A single aspartate is the only acid in the patch of surface this binder is aimed at, which is otherwise made of lysines, an arginine, methionines and a run of glycines. The target is a GFA family protein from Mesorhizobium, and the binder is a minibinder of 80 residues.

Target sequence: MAHDPIDTLGKATRHNMLVKAECSCGNVRYCRSADLMMVYGGGADPLKLKFDCSRCKPQITITLLEVHPEHLPKRLMIHKPMKIDGKIHWTTERFRG

Starting binder sequence: GLEDFFNDPEDPFSSGFYRDMRELFRFMLRNGLSFREARRRLDLSPRMRERVLDMASFFALYPAFLRKFERYWRRYRRLQ

A model of the two together, with the target as the first chain:
């Protein structure tokens, strides 16, 4: 047994992981686990997060990714959640590590 | 004040993150520990160990939060 399962946002953050959400329509979004932790808490399971897609019925695949600079696009955009008035709003920023 | 730091200013009832920070902060005050000392403890409960590890990882990415957290901890410790 090489590793503990990464079943919380806290653990994903410890491993510097991104959360990738893919919609069946082709939309793809990446989030830092730490940014999600600020909204959902460190105990939340990243694979059970609910993402909305306005273009299709929700068949969302969630994947945890390790950050490997040589394997990531140089201009990767990160989506960052913010909870305002009980609703989650999203902003984007350039991923810098 | 302190409650402002621990509450989400836009939705204070919605974030487990600020609840987790408050639990850690109170633990540190009760035990007279800085965050660095809490990180080194080997006898933490499993729950508190998870809180410390999560927050250490978060503070590594956002060190300004750690500096603010430590300023509040030092202020409250002087008032005890």
């Amino acid at each position: 047994m090489a590793h503990d399962p990464i079943d919380t946002l806290g653990k994903a953050t410890r491993h510097n992981m991104l959360v990738k959400a893919e919609c069946s329509c082709g939309n793809v979004r990446y989030c830092r686990s730490a940014d999600l932790m600020m909204v959902y808490g460190g105990g939340a399971d990243p694979l059970k997060l609910k993402f909305d897609c306005s273009r299709c019925k929700p068949q969302i695949t969630i994947t945890l990714l390790e950050v490997h600079p040589e394997h990531l696009p140089k201009r990767l955009m990160i989506h960052k959640p913010m909870k305002i008035d009980g609703k989650i709003h999203w902003t984007t920023e350039r991923f810098r590590g | 004040g302190l409650e402002d730091f621990f509450n989400d200013p836009e939705d204070p009832f919605s974030s487990g993150f600020y609840r987790d920070m408050r639990e850690l902060f109170r633990f540190m005050l009760r035990n007279g520990l800085s965050f660095r000392e809490a990180r080194r403890r080997l006898d933490l409960s499993p729950r508190m160990r998870e809180r410390v590890l999560d927050m250490a990882s978060f503070f590594a990415l956002y060190p300004a939060f750690l500096r603010k957290f430590e300023r509040y901890w030092r202020r409250y410790r002087r008032l005890q």

The aspartate is D35. Near it on the target's helices lie G10, K11, T13, R14, A34, M37, M38, V39 and Y40; G41, G42 and G43 form a loop, and K80, P81, M82, K83 and I84 lie along a strand. The surface therefore offers greasy methionines, exposed backbone and a good deal of positive charge. Every structure and every verdict on binding below is a prediction, resting on a computed score for a modelled interface and not on a measurement. Each round alters the running best, which changes only when a variant scores above it. The starting binder has no dependable predicted pose, so its residues cannot yet be assigned contacts.

Round 1 combines E10D in a binder loop, L53A in helix 4 and F65L in helix 5. None of the three old residues has a contact that can be trusted. The variant scores below the running best, and the start is kept. The new residues have no reliable contacts either, so the model offers no explanation beyond the loss of greasy bulk at 53 and 65.

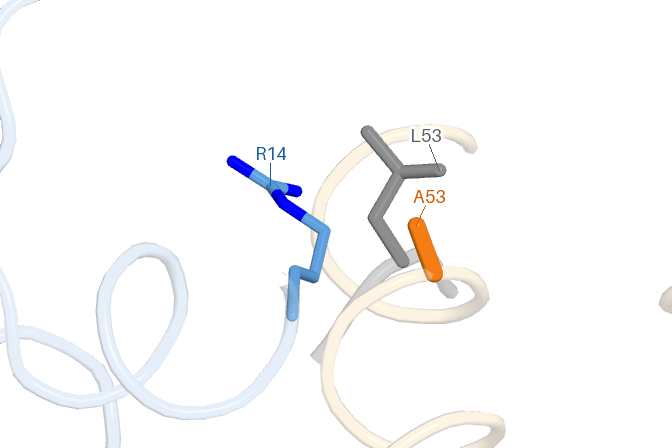
Close-up of L53A, with the old side chain gray, the new one orange and the target's R14 blue. Here and below, any dashes link polar atoms that lie close in one sampled model; some don't hold up in repeat predictions, and the text doesn't count them.

Round 2 places three tyrosines on binder helix 4: E50Y, R51Y and L53Y. What E50, R51 and L53 touch is again unknown. This triple mutant scores below the running best, which stays. No settled pose appears; losing the negative charge of E50 may matter on so positive a surface, but the three changes cannot be separated.

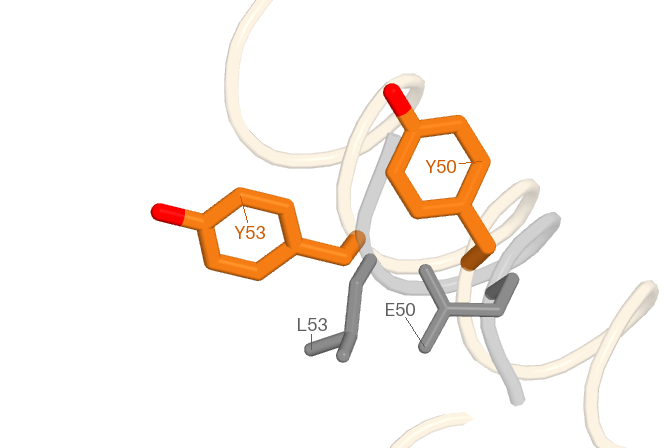
Close-up of E50Y and L53Y, with no target residue near enough to be drawn.

Round 3 pairs E10Q in the loop with two charge reversals on helix 4, E50K and D54K. The acids they replace have no assigned partners. The result again scores below the running best, and nothing is carried forward. The new lysines have no defined contacts, though adding positive charge opposite a target patch rich in lysine and arginine probably does not help.

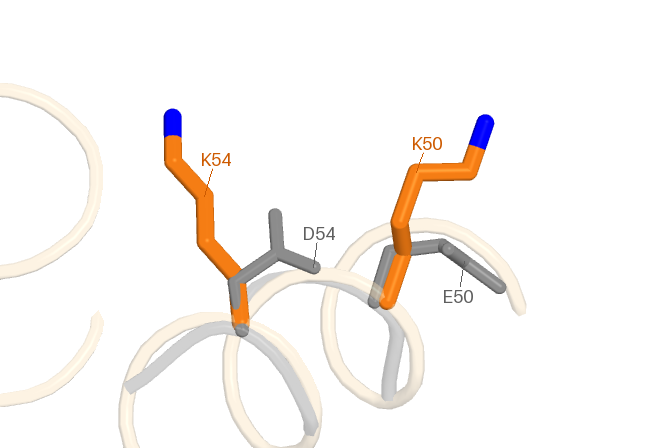
Close-up of E50K and D54K, with no target residue near enough to be drawn.

Round 4 keeps the E50K idea and adds S14E, a small loop serine becoming a larger acid. Neither S14 nor E50 has a known contact. The pair scores below the running best, so the start remains. The pose is still unresolved; E50K is shared with the previous round and is a reasonable suspect, but S14E is not cleared.

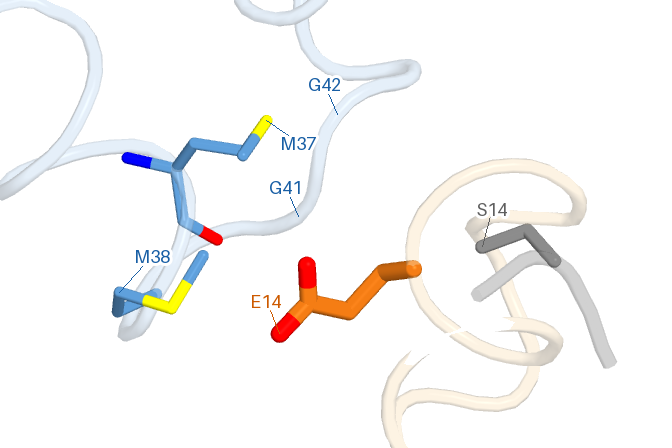
Close-up of S14E beside the target's M37, M38, G41 and G42.

Round 5 joins E10D to F17R in helix 2 and L61Y in helix 4. The old glutamate, phenylalanine and leucine all lack assigned contacts. Below the running best is where this one scores, and it is dropped. The replacements gain no dependable contacts; F17R trades a greasy ring for a positive charge, a plausible handicap on a surface with methionines and lysines.

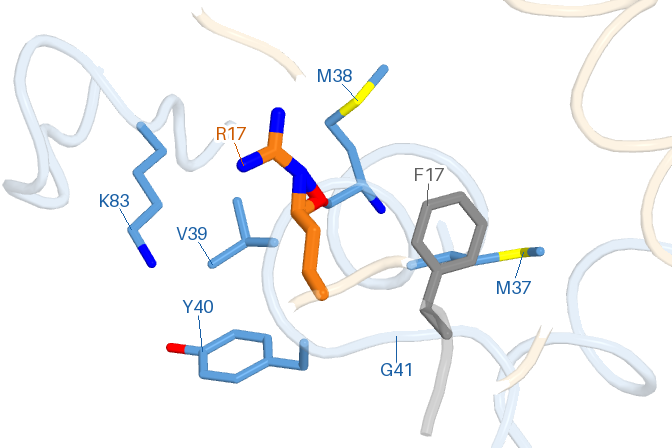
Close-up of F17R with the target's M37, M38, V39, Y40, G41 and K83.

Round 6 tries E10D once more, now with L53E, which puts an acid where helix 4 has a leucine. Neither original residue has a contact to report. The double mutant scores below the running best, and the start stands. No trustworthy contact forms, and the reason is unclear: an acid might have been expected to suit a positive surface.

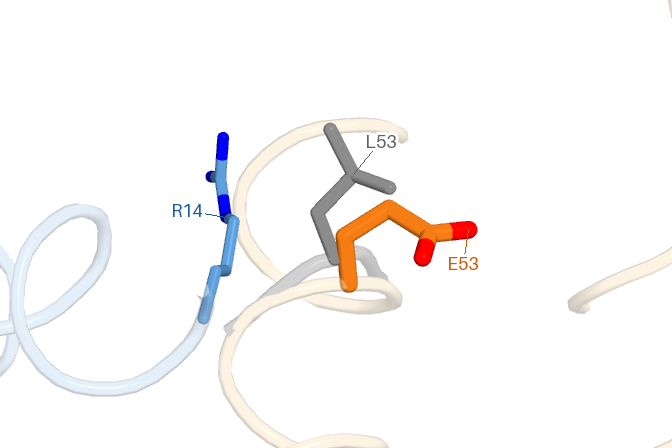
Close-up of L53E and the target's R14.

Round 7 neutralizes charge while nearly preserving shape, with D11N in the loop and E50Q in helix 4, and also enlarges a helix 2 serine through S15N. The contacts of D11, S15 and E50 are undefined. The variant scores below the running best and is not kept. The new amides have no settled partners either; the loss of two negative charges is the simplest candidate reason, with S15N as a confounder.

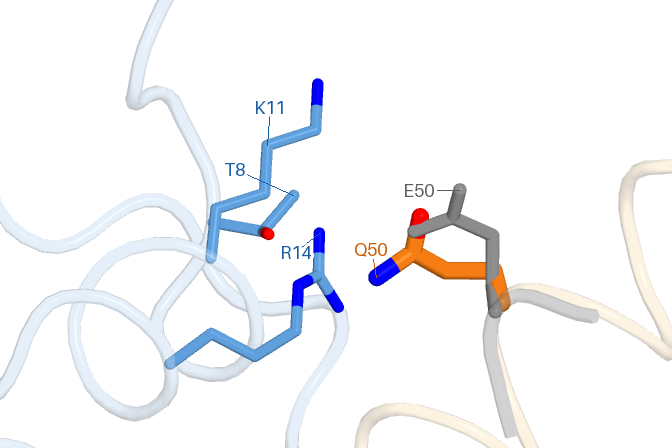
Close-up of E50Q with the target's T8, K11 and R14.

Round 8 changes neighbors on helix 4, L53M and D54L. One swap is greasy for greasy, the other removes an acid, and neither old residue has a known role at the interface. The score again falls below the running best. With no reliable contacts afterward, the lost charge at 54 is a tentative explanation, since L53M is chemically mild.

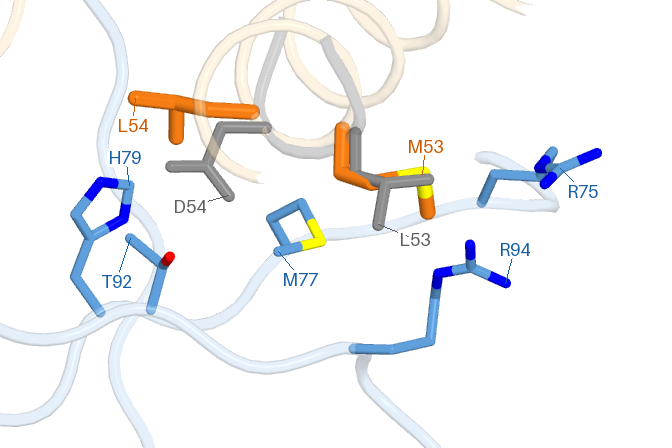
Close-up of L53M and D54L with the target's R75, M77, H79, T92 and R94.

Round 9 makes L53V and L61N in helix 4 and Y62V in the loop that follows. All three old residues are without assigned contacts. The combination scores below the running best, leaving the start in place. Nothing new is firmly placed; Y62V removes both an aromatic ring and a hydroxyl, which may cost something, but the contacts do not show it.

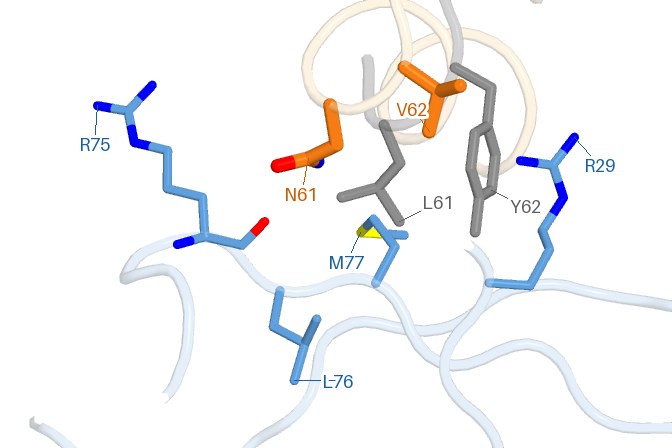
Close-up of L61N and Y62V with the target's R29, R75, L76 and M77.

Round 10 brings together D8E in the loop, F17M in helix 2 and L66K in helix 5. As before, the old residues have no defined contacts. This variant scores far above the running best and replaces it. A confident pose now exists: M17 packs against the target's M37, M38 and G41, and its backbone hydrogen-bonds with the backbone of M38, while E8 and K66 have no steady target contact. Methionine is greasy and flexible, which likely suits a methionine surface, but the three mutations arrive together and F17M cannot take sole credit.

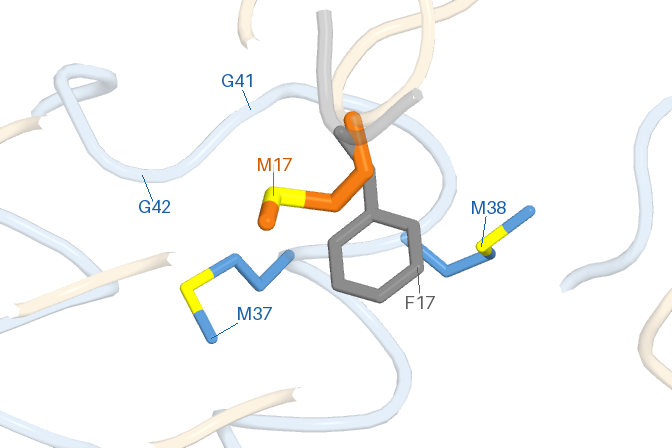
Close-up of F17M with the target's M37, M38, G41 and G42.

Round 11 builds on that design with G1S at the start of the chain, D20E in helix 2 and L53E in helix 4. In the running best, G1 touches nothing steadily, the side chain of D20 hydrogen-bonds to the backbone of the target's G42, and L53 packs on R14. The triple mutant scores far below the running best and is rejected. The confident pose is gone, and with it the contacts. Glutamate keeps the acid of D20, so lost charge cannot be the reason; its extra length may be, or L53E may be at fault.

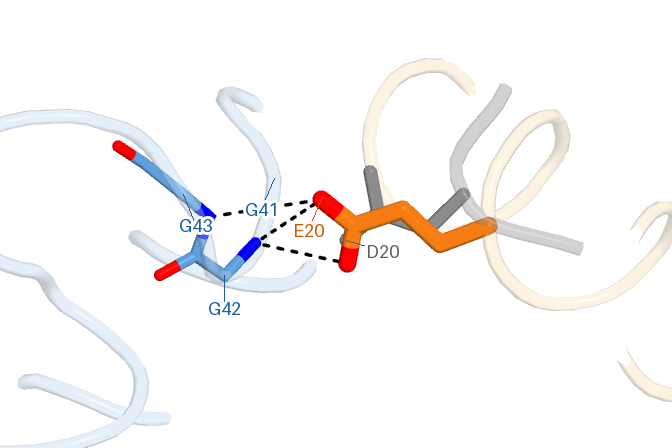
Close-up of D20E with the target's G41, G42 and G43.

Round 12 takes F5S in helix 1, M21F in helix 2 and R51I in helix 4. F5 and M21 have no steady target contact, and R51 only grazes G42 and G43. The variant scores far below the running best, which is retained. No dependable pose survives, and such slight contacts do not explain so large a drop; F5S, a greasy-to-polar swap, might disturb the binder itself.

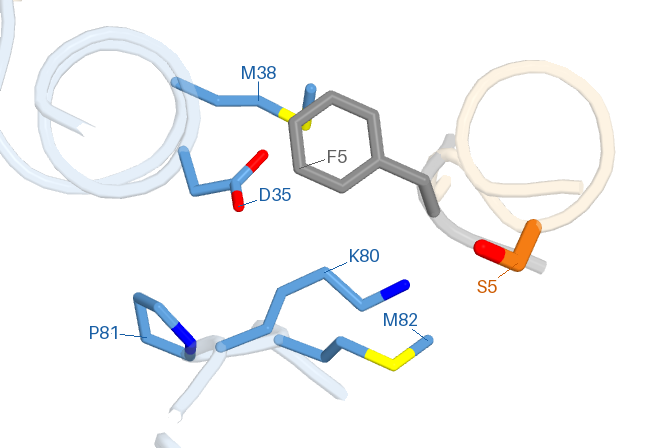
Close-up of F5S with the target's D35, M38, K80, P81 and M82.

Round 13 alters only helix 1, with L2S and D4N. Neither L2 nor D4 holds a steady contact with the target. The pair scores level with the running best, and the earlier design is kept. S2 still touches nothing steadily and N4 makes a marginal contact with M82, consistent with a stretch at the edge of the interface.

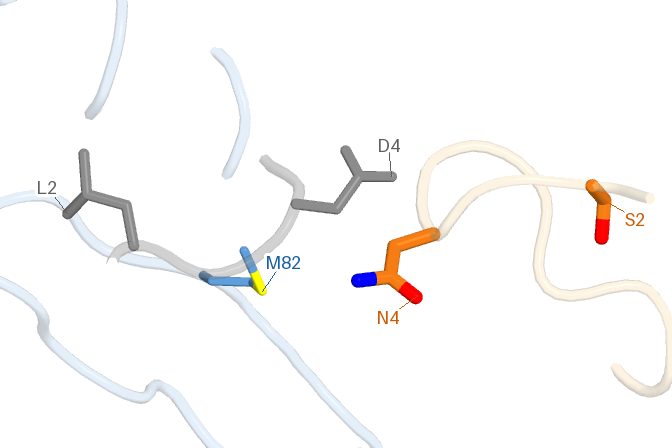
Close-up of L2S and D4N with the target's M82.

Round 14 returns to position 4 with D4E and adds E50W on helix 4. D4 has no steady partner, but E50 forms a salt bridge with the target's R14. The outcome scores far below the running best, and neither change is carried on. The confident pose disappears. Tryptophan cannot form that salt bridge, which is the likeliest reason, though D4E is not tested apart from it.

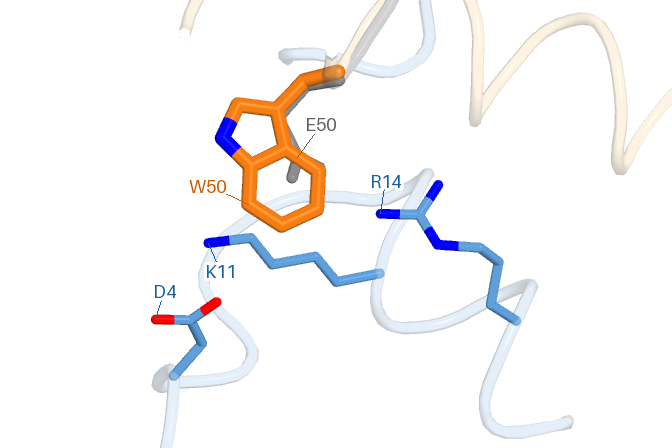
Close-up of E50W with the target's D4, K11 and R14.

Round 15 combines E3R and D4N in helix 1 with D20I in helix 2. E3 and D4 lack steady target contacts, while D20 holds the backbone of G42 through its side chain. Far below the running best is the score, and the running best stands. No confident pose remains. Isoleucine has no polar group to replace the hydrogen bond of D20, a probable cause; D4N was harmless beside L2S, but E3R remains a second suspect.

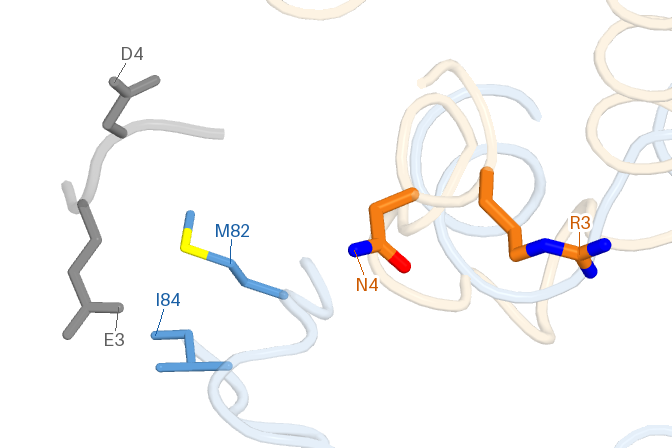
Close-up of E3R and D4N with the target's M82 and I84.

Round 16 pairs S14Y in the loop with F58A in helix 4, one position gaining an aromatic ring as the other loses one. S14 only brushes K83, whereas F58 packs on M37 and M38. The double mutant scores above the running best and takes its place. Y14 now packs on M38, and A58 still does, though it gives up M37. The pose shifts too: the backbone of P12 hydrogen-bonds with that of K83, and F13 packs on K80 and M82. Tyrosine's larger, greasier surface probably suits M38 better than serine, but F58A shares the credit.

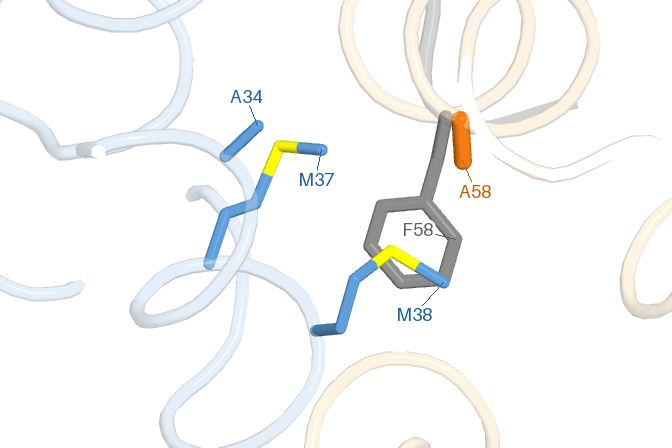
Close-up of F58A with the target's A34, M37 and M38.

Round 17 joins P12K in the loop to L53H in helix 4. P12 makes its backbone hydrogen bond with K83, and L53 packs on R14. The variant scores level with the running best and does not displace it. K12 keeps the backbone bond and adds packing on M82 and I84, while H53 still packs on R14. Since both positions keep their old contacts, an even result is unsurprising.

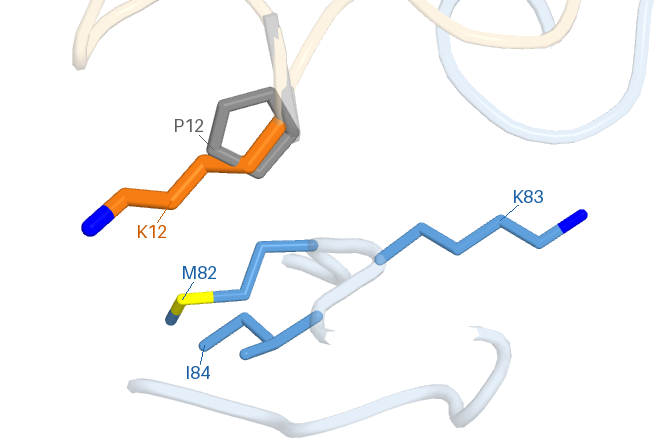
Close-up of P12K with the target's M82, K83 and I84.

Round 18 makes G16K in helix 2 with E50L and D54S in helix 4. The backbone of G16 hydrogen-bonds with M38 and V39; E50 and D54 both form salt bridges with R14, and D54 also packs on G42. The variant scores far below the running best and is discarded. Its confident pose is lost. Removing both acids that face R14 is a likely reason, though a bulky lysine in place of G16 could contribute.

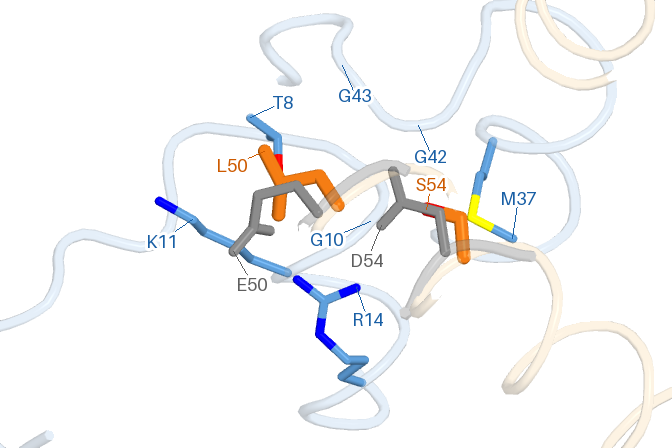
Close-up of E50L and D54S with the target's T8, G10, K11, R14, M37, G42 and G43.

The best design overall is therefore the one from round 16. It carries D8E, S14Y, F17M, F58A and L66K, and is predicted to score far above the start.

Final binder sequence: GLEDFFNEPEDPFYSGMYRDMRELFRFMLRNGLSFREARRRLDLSPRMRERVLDMASAFALYPAFKRKFERYWRRYRRLQ

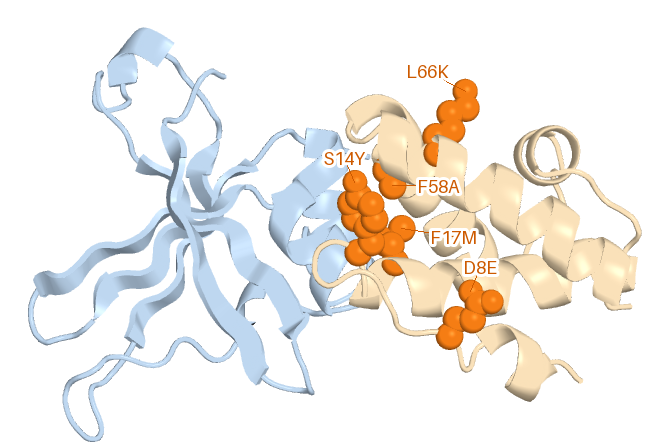
The whole final complex, with the target pale blue, the binder pale orange and the side chains that differ from the start as orange spheres.

What the predictions favor, first, is a greasy cover for the target's M37 and M38. Binder positions 14, 17, 58 and 65 supply it with Y14, M17, A58 and F65. At 17, methionine appears in a gain and arginine in a loss; at 14, tyrosine appears in a gain and glutamate in a loss, always with other changes alongside. F13 extends the cover to K80 and M82.

Second, they favor acids facing R14. E50 and D54 form salt bridges there, and every variant that replaces either one scores lower, whether the newcomer is positive, neutral, polar or greasy. None of these changes is tested alone. Position 53, which packs on R14, tolerates histidine beside P12K, but the variants with alanine, tyrosine, glutamate, methionine or valine there all score lower.

Third, the exposed backbone of the target wants partners. The backbones of P12, S15, G16 and M17 pair with it along M38, V39 and K83, and the side chains of S15, R19 and D20 reach V39, Y40 and G42. D20 is best left as aspartate, since both variants that change it fall far. Y62 hydrogen-bonds to D35 and to the backbone of A34 and D35, so a tyrosine there looks worth keeping.

The things to avoid are added positive charge near R14 and the loss of the polar group at 20. Helix 1 is more forgiving at positions 2 and 4, where L2S with D4N changes little, but F5S and E3R both sit in variants that fall far.